# Fitting a minibinder to a TfoX N-terminal domain

A phenylalanine on a loop, with methionines and lysines nearby, is the most distinctive residue of this site. It belongs to the target, a TfoX N-terminal domain-containing protein from the Bacteroidota/Chlorobiota group.

Target sequence: MAVSEDYITYLRDQLADLGEITGKKMFGGYGFFHEGKMFAMVGHGAFRLKVDDTNRQDFVDRGMEPFHSGGKKKGMPYWEVPVEVIEDRAELTRWARKSVAIAHSA

Starting binder, 94 residues: SDEAFEAVQEFFEEHEDDEAFADIIKELLELVRKARNVEELFSLIIDKAEKDGEDPEAVLRFFYELVIDNKEDAEEAQEFRRIYERRLRRYRRR

This is the structural model for those sequences.
């Protein structure tokens, strides 16, 4: 087991205000889906949300940046969410709603 | 098609040292280096996911989104999407 089932349960509870979400095992971790679109994952020990130009600043403001954010390429589209956001259900919901919207616009 | 596949190879080689996704990138790069074209690559990804006890559609979707979000060439992106959709349909008929 690469990721704790207790942690996945906690995350799903913290995300409950999004409505129905589903999950699937992937890459030794777990993918989170809303209406068939992946918006989040647990991978390499971290909970990550889908990012594009519309929500990138939220992460930058909290000191979270992708490794290849130096301006040449977009890099990996799932960025680590800071723990203080994960633990604040209302704030997590606001961030996750943006990632859900990004996932559906693709 | 060869140009679309070469772009995938370049993407993964440029990100080989990505610490946040290091294990995933290394695993995918092994498959990218083994494959001869995009369609074979998708088949290898599905096979690996099944071998690892993971959901092949989720793994393939993540790989597809990772690549498509970083493609700059519209023609290559459209070809890549067409191949992905075809492979996914074939998988779902199993």
């Amino acid at each position: 087991m690469a990721v704790s089932e207790d942690y996945i349960t906690y995350l799903r509870d913290q995300l409950a205000d999004l409505g129905e979400i589903t999950g699937k095992k992937m890459f030794g971790g777990y993918g989170f889906f809303h209406e068939g679109k992946m918006f989040a994952m647990v991978g390499h020990g971290a909970f990550r949300l889908k990012v594009d130009d519309t929500n990138r600043q939220d992460f930058v403001d909290r000191g979270m940046e992708p490794f290849h954010s130096g301006g040449k390429k977009k890099g990996m589209p799932y960025w680590e969410v800071p723990v203080e956001v994960i633990e604040d259900r209302a704030e997590l919901t606001r961030w996750a709603r943006k990632s859900v919207a990004i996932a559906h616009s693709a | 098609s060869d140009e679309a596949f070469e772009a995938v190879q370049e993407f993964f080689e440029e990100h080989e040292d990505d610490e946040a996704f290091a294990d995933i990138i290394k695993e995918l790069l092994e498959l990218v280096r083994k494959a001869r074209n995009v369609e074979e690559l998708f088949s290898l990804i599905i096979d690996k996911a099944e071998k690892d006890g993971e959901d092949p559609e989720a793994v393939l979707r993540f790989f597809y989104e990772l690549v498509i979000d970083n493609k700059e060439d519209a023609e290559e992106a459209q070809e890549f999407r067409r191949i992905y959709e075809r492979r996914l349909r074939r998988y779902r008929r199993r």

All structures and effects here come from computational prediction rather than measurement, and real binding may differ. Each candidate alters the working design, meaning the best binder so far, and is compared with it.

## E to A at position 14, D to E at position 69

Is the predicted effect on affinity enhancing, neutral or detrimental? Neutral, so the working design stands. In helix 4, position 69 trades a backbone hydrogen bond to target K74 for a salt bridge with target K50, while position 14 loses a marginal contact.

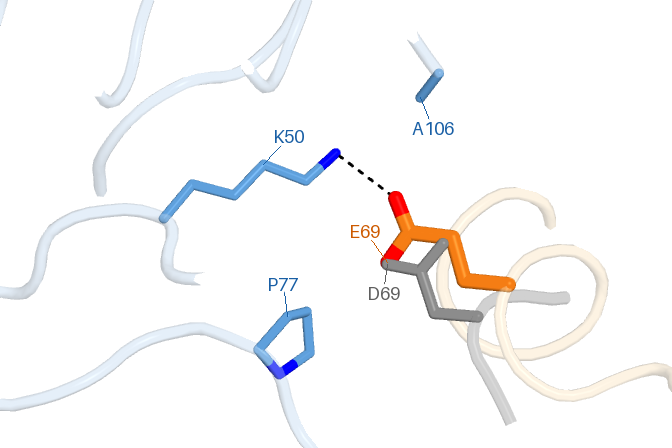
D (gray) to E (orange) at position 69, with target K50, P77 and A106 in blue. Each close-up shows one of several predicted models, with close polar atoms joined by dashes; the description keeps to bonds found in a majority of the models.

## D to E at position 17, F to W at position 21

With both introduced, is binding predicted to drop? No, it is predicted to rise, and both are kept. Loop residue W21 retains the packing against target M41, R48 and M76 and also reaches Y78. E17 only grazes the target, so the larger ring is the likelier cause.

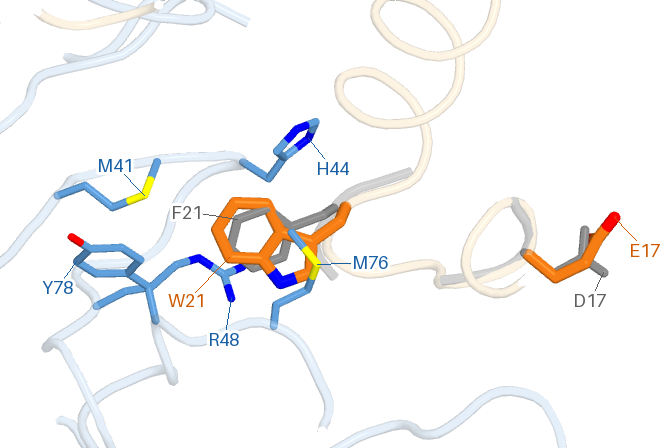
F to W at position 21 and D to E at position 17, with target M41, R48, M76 and Y78.

## D to F at position 18, E to G at position 57, E to R at position 72

What is the expected effect on binding? A large decrease, and the candidate is dropped. No reliable bound arrangement emerges, so contacts cannot explain the result. Glycine may destabilize helix 4.

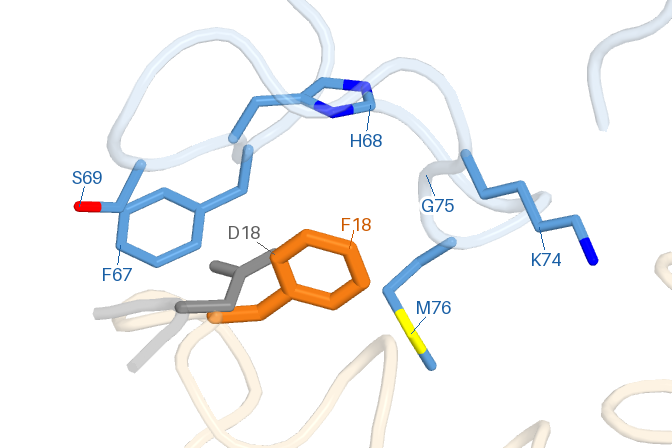
D to F at position 18, with target F67, H68 and S69.

## F to Y at position 11, V to A at position 59, R to Q at position 61

Does this candidate enhance predicted binding? Yes, and it becomes the working design. In helix 4, Q61 hydrogen-bonds to the backbone of target M38 and removes a positive charge near target K37, both plausible gains. A59 keeps target F27 but loses M26, and Y11 brushes target M76.

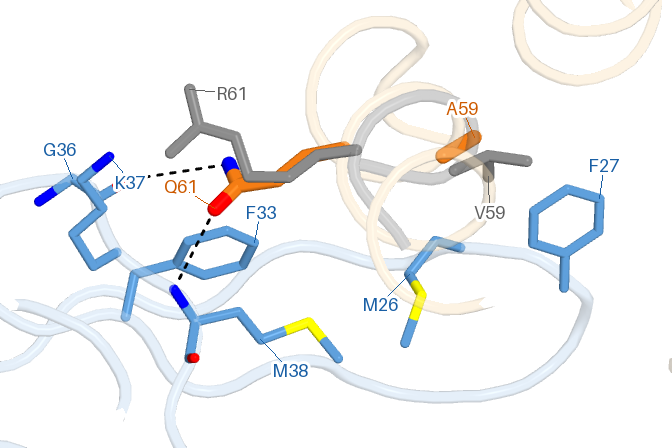
R to Q at position 61 and V to A at position 59, with target M26, F27, K37 and M38.

## E to Q at position 27

Is this substitution harmful or helpful to the modelled complex? Helpful, and it is carried forward. The helix 2 glutamate hardly meets target F27, whereas glutamine rests against it and hydrogen-bonds to its backbone. An amide can donate a hydrogen bond that a carboxylate cannot, which may explain the gain.

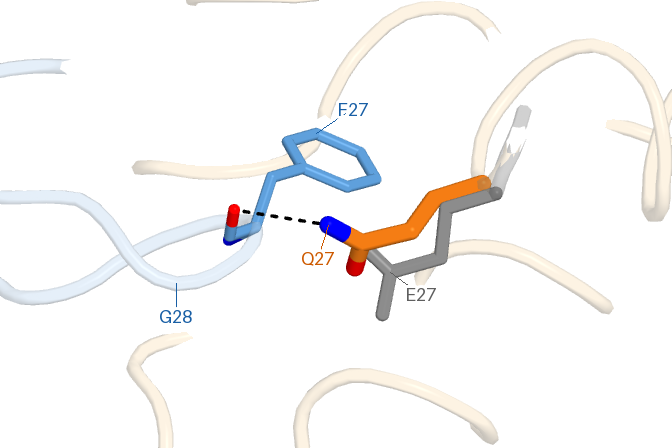
E to Q at position 27, with target F27 and G28.

## L to A at position 66

True or false: this strengthens predicted binding? False; it weakens, and L66 stays. From helix 4, leucine covers target M76 and P77, while alanine reaches only M76. This nonpolar patch appears to need the longer side chain.

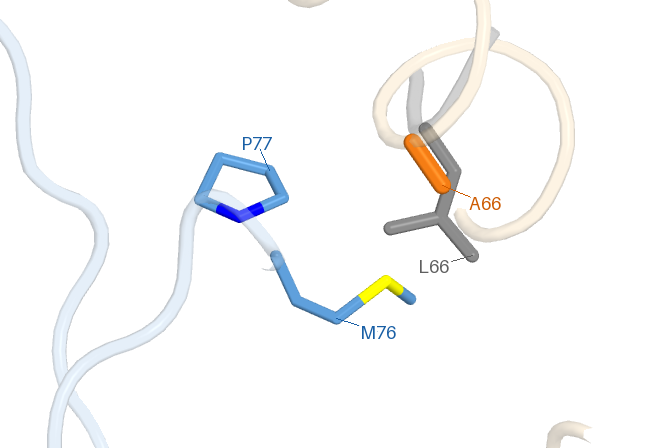
L to A at position 66, with target M76 and P77.

## H to V at position 15, E to P at position 19

Is this pair enhancing, neutral or detrimental for computed affinity? Enhancing, and both are adopted. V15 in helix 1 still lies against target M76 but loses histidine's hydrogen bond to the target K74 backbone. Position 19 remains peripheral. The contacts offer no clear reason, though proline might stiffen its loop.

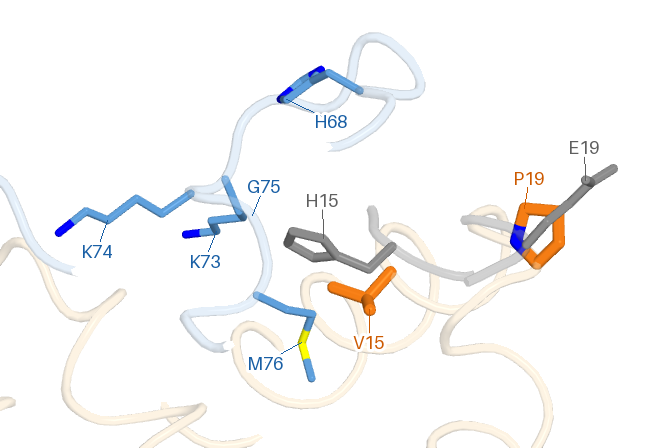
H to V at position 15 and E to P at position 19, with target H68, K74 and M76.

## A to V at position 58, Q to D at position 61

Suppose both are made: is binding predicted to fall? Yes, sharply, so neither is kept. V58 adds contact with target M26, but D61 loses the hydrogen bonds to the target backbone at G36 and M38. Binder D55 also loses its backbone pairing with target K25, perhaps because valine wedges the chains apart.

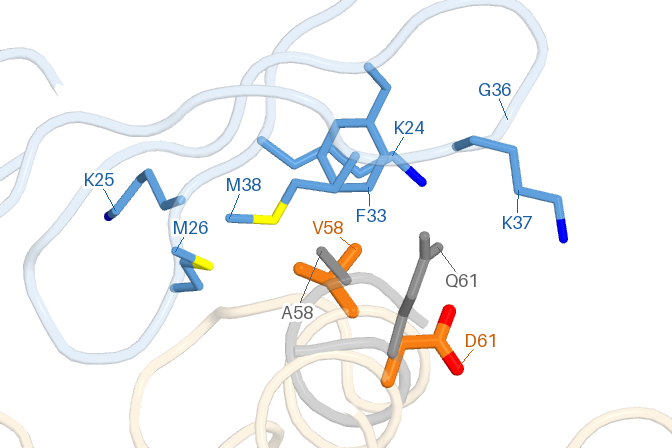
A to V at position 58 and Q to D at position 61, with target K25, M26, G36 and M38.

## V to H at position 15, E to D at position 65

How is binding expected to respond? Hardly at all, and the working design is unchanged. D65 preserves the salt bridge with target K50 and the hydrogen bond to target Y78. H15 adds contact with target G75, while other contacts come and go.

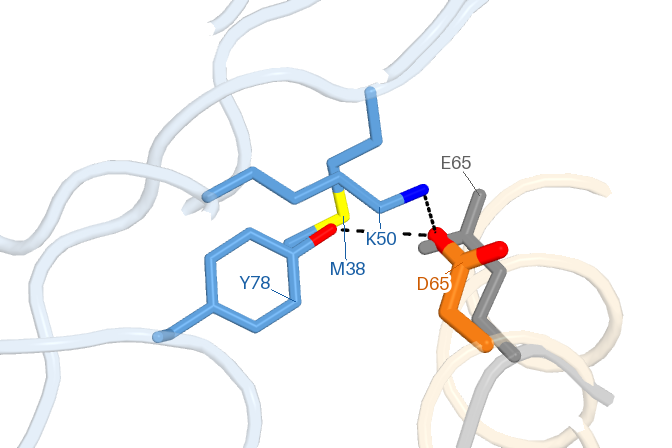
E to D at position 65, with target M38, K50 and Y78.

## I to W at position 45

Does tryptophan here enhance modelled binding? No, it greatly reduces it, and I45 stays. The helix 3 isoleucine just reaches target F27, while tryptophan finds no lasting contact. Binder Q27 also loses its hold on F27, suggesting that the bulk disturbs neighboring side chains.

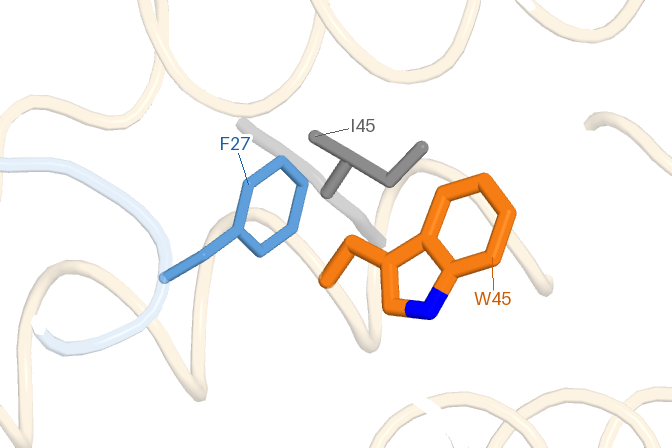
I to W at position 45, with target F27.

## E to W at position 17, L to I at position 28, A to I at position 58

Are these predicted to help or harm the complex? To harm it badly, so the candidate is discarded. W17 meets target K74, I28 keeps target F27 and I58 adds target M26, but helix 1 loses several contacts. Crowding at position 58 is again possible, though not isolated.

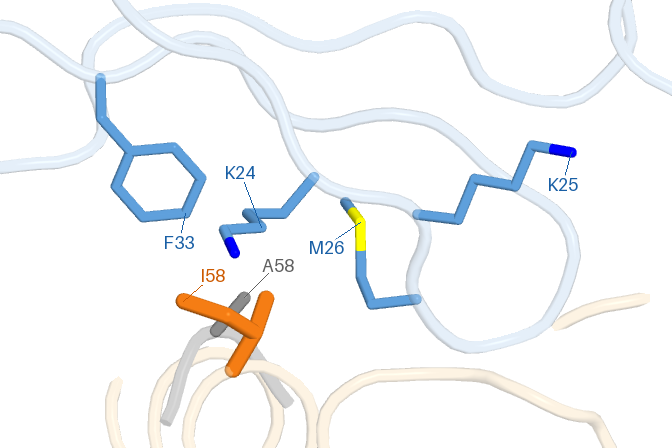
A to I at position 58, with target K24, M26 and F33.

## E to M at position 14, L to Y at position 28, E to Q at position 54

True or false: computed binding improves? False; it gets weaker, and none is retained. Loop residue E54 hydrogen-bonds to the target backbone at F27 and G28, whereas Q54 bonds at M26. M14 gives up bonds to the backbone of target K72 and K73. Y28 still touches target F27, but binder I24 and F62 no longer do. Any of these shifts could contribute.

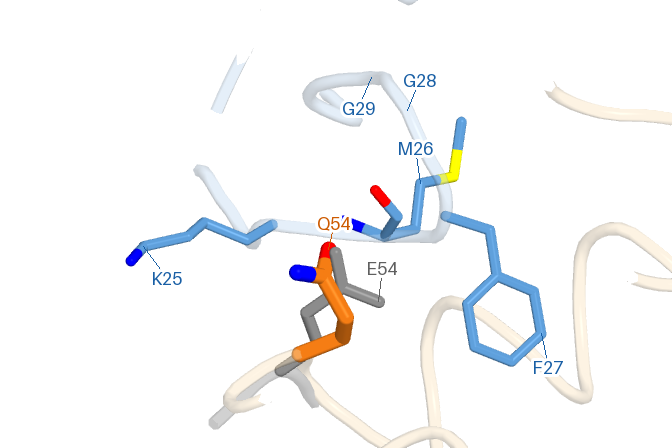
E to Q at position 54, with target M26, F27 and G28.

## E to V at position 54

Enhancing, neutral or detrimental: what is predicted for affinity? Strongly detrimental, so E54 stays. Valine touches the same target residues, K25 to F27, but its side chain cannot hydrogen-bond to their backbone. Binder Q27 and F62 also lose target F27, suggesting that the carboxylate holds this loop in place.

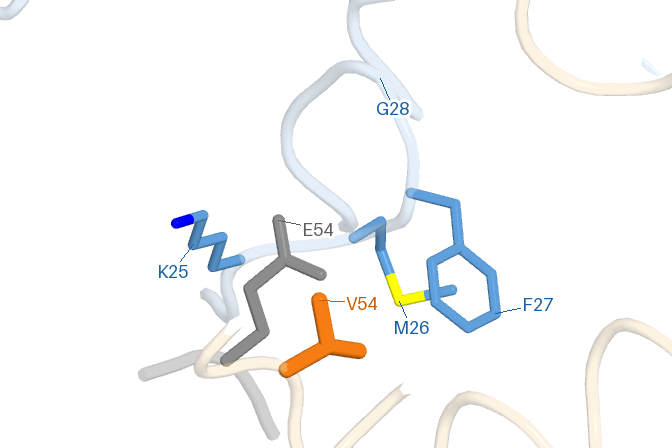
E to V at position 54, with target K25, M26, F27 and G28.

## E to D at position 54, N to A at position 70

With this pair in place, is binding predicted to drop? No, it stays about level, and the working design stands. D54 keeps the bond to the target F27 backbone, so a shorter carboxylate seems adequate. A70 loses a hydrogen bond to target K74, possibly offset by binder D69 forming a salt bridge with that lysine.

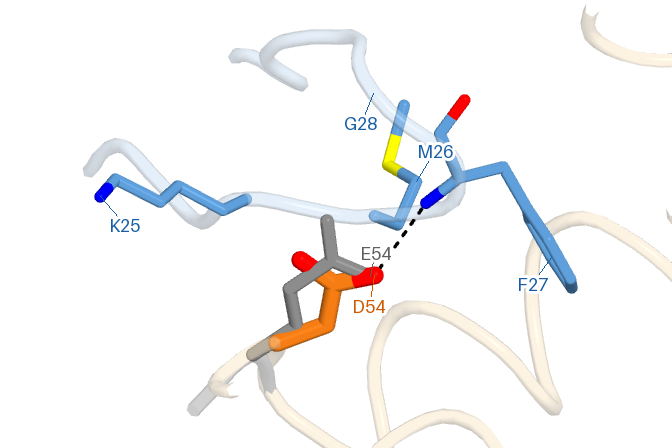
E to D at position 54, with target K25, M26, F27 and G28.

## V to I at position 15

What effect on binding is expected? Essentially none, and V15 remains. Isoleucine keeps target M76 and also touches G75, but the extra carbon apparently adds little.

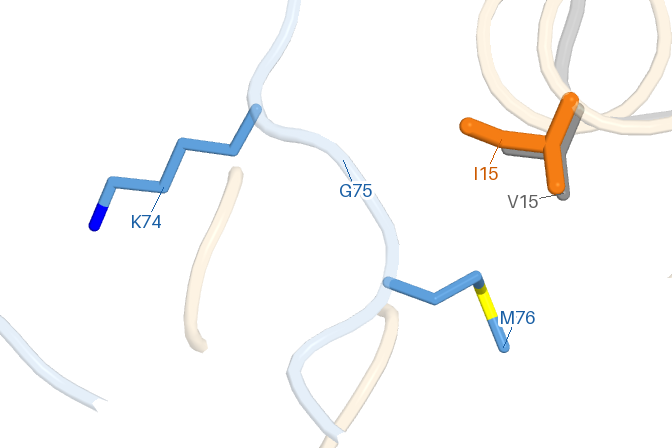
V to I at position 15, with target K74, G75 and M76.

## E to D at position 14, I to A at position 25, E to N at position 65

Does this candidate enhance computed binding? Yes, and all three are carried forward. N65 keeps the hydrogen bond to target Y78 without the K50 salt bridge, and D14 and A25 both lose contact. However, binder Q61, L66 and D69 gain packing against target F33, Y78 and P77 respectively, so helix 4 may sit more snugly.

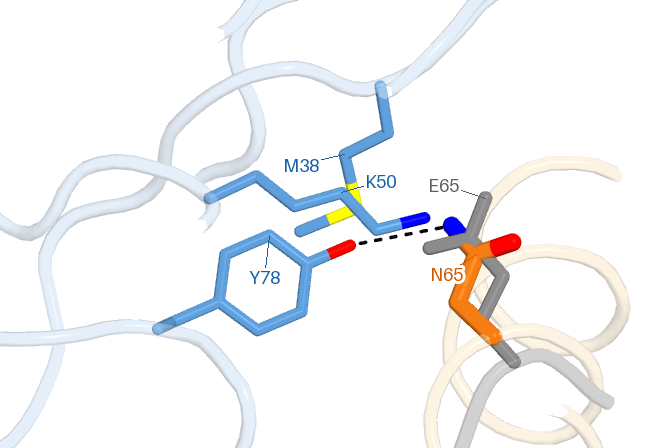
E to N at position 65, with target M38, K50 and Y78.

## E to F at position 54, D to A at position 55

Is this pair harmful or helpful to the predicted complex? Very harmful, and it is set aside. F54 touches target F27 but loses the hydrogen bonds to that loop. A55 loses both the salt bridge with target K24 and the backbone pairing with K25. Nonpolar contact seems a poor replacement for these bonds.

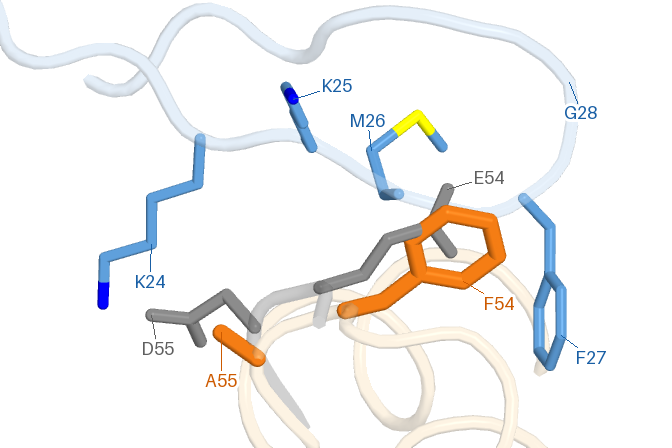
E to F at position 54 and D to A at position 55, with target K24, K25, F27 and G28.

## A to G at position 20, L to I at position 28

True or false: these strengthen predicted binding? True, and both are adopted. Where alanine only skims target H44 and R48, G20 makes a backbone hydrogen bond to R48, perhaps because glycine lets the loop turn more freely. I28 lies against target F27, as leucine does.

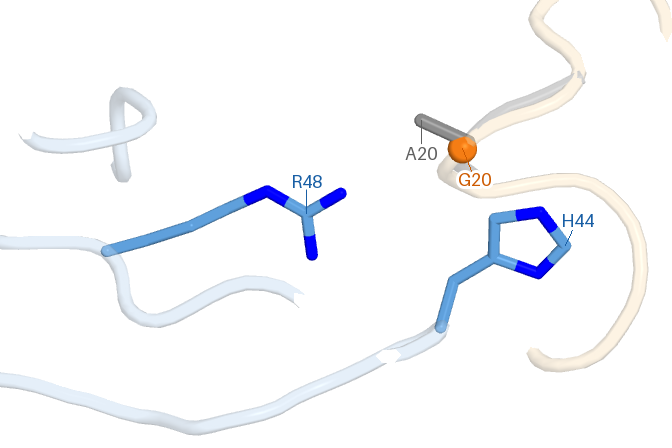
A to G at position 20, with target H44 and R48.

## What this target wants

The last candidate is the best overall, with a confidently modelled interface and far better predicted binding than the start.

Final sequence: SDEAFEAVQEYFEDVEEDPGWADIAKQILELVRKARNVEELFSLIIDKAEKDGEDPEAALQFFYNLVIDNKEDAEEAQEFRRIYERRLRRYRRR

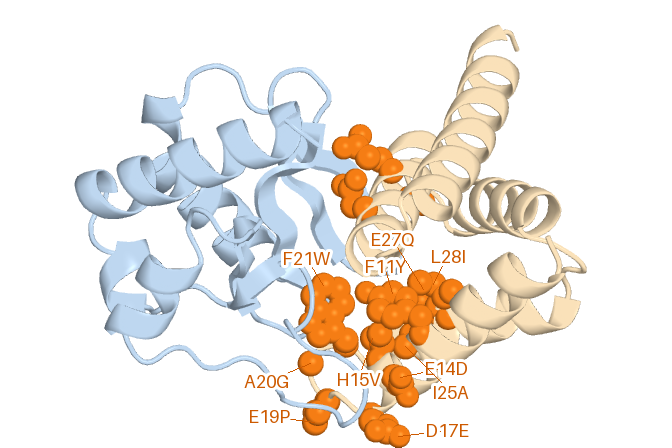
The final complex, with the target pale blue, the binder pale orange and side chains that differ from the start as orange spheres.

The predictions favor surrounding target F27 with nonpolar binder residues (I24, I28, I45, A59 and F62) while hydrogen-bonding to its backbone through an amide at position 27 and a carboxylate at position 54. Next door, binder D55 pairs with target K24 and K25.

They also favor aromatic binder residues, W21 and F62, against target M41 and Y78, and leucine at position 66 over target M76 and P77. Amides at positions 61 and 65 and glycine at position 20 supply hydrogen bonds, although each arrives alongside other substitutions.

The predictions argue against nonpolar residues at position 54, tryptophan at position 45 and alanine at position 66. Less certainly, because these appear only in combination, they disfavor aspartate at position 61 and branched side chains in place of binder A58.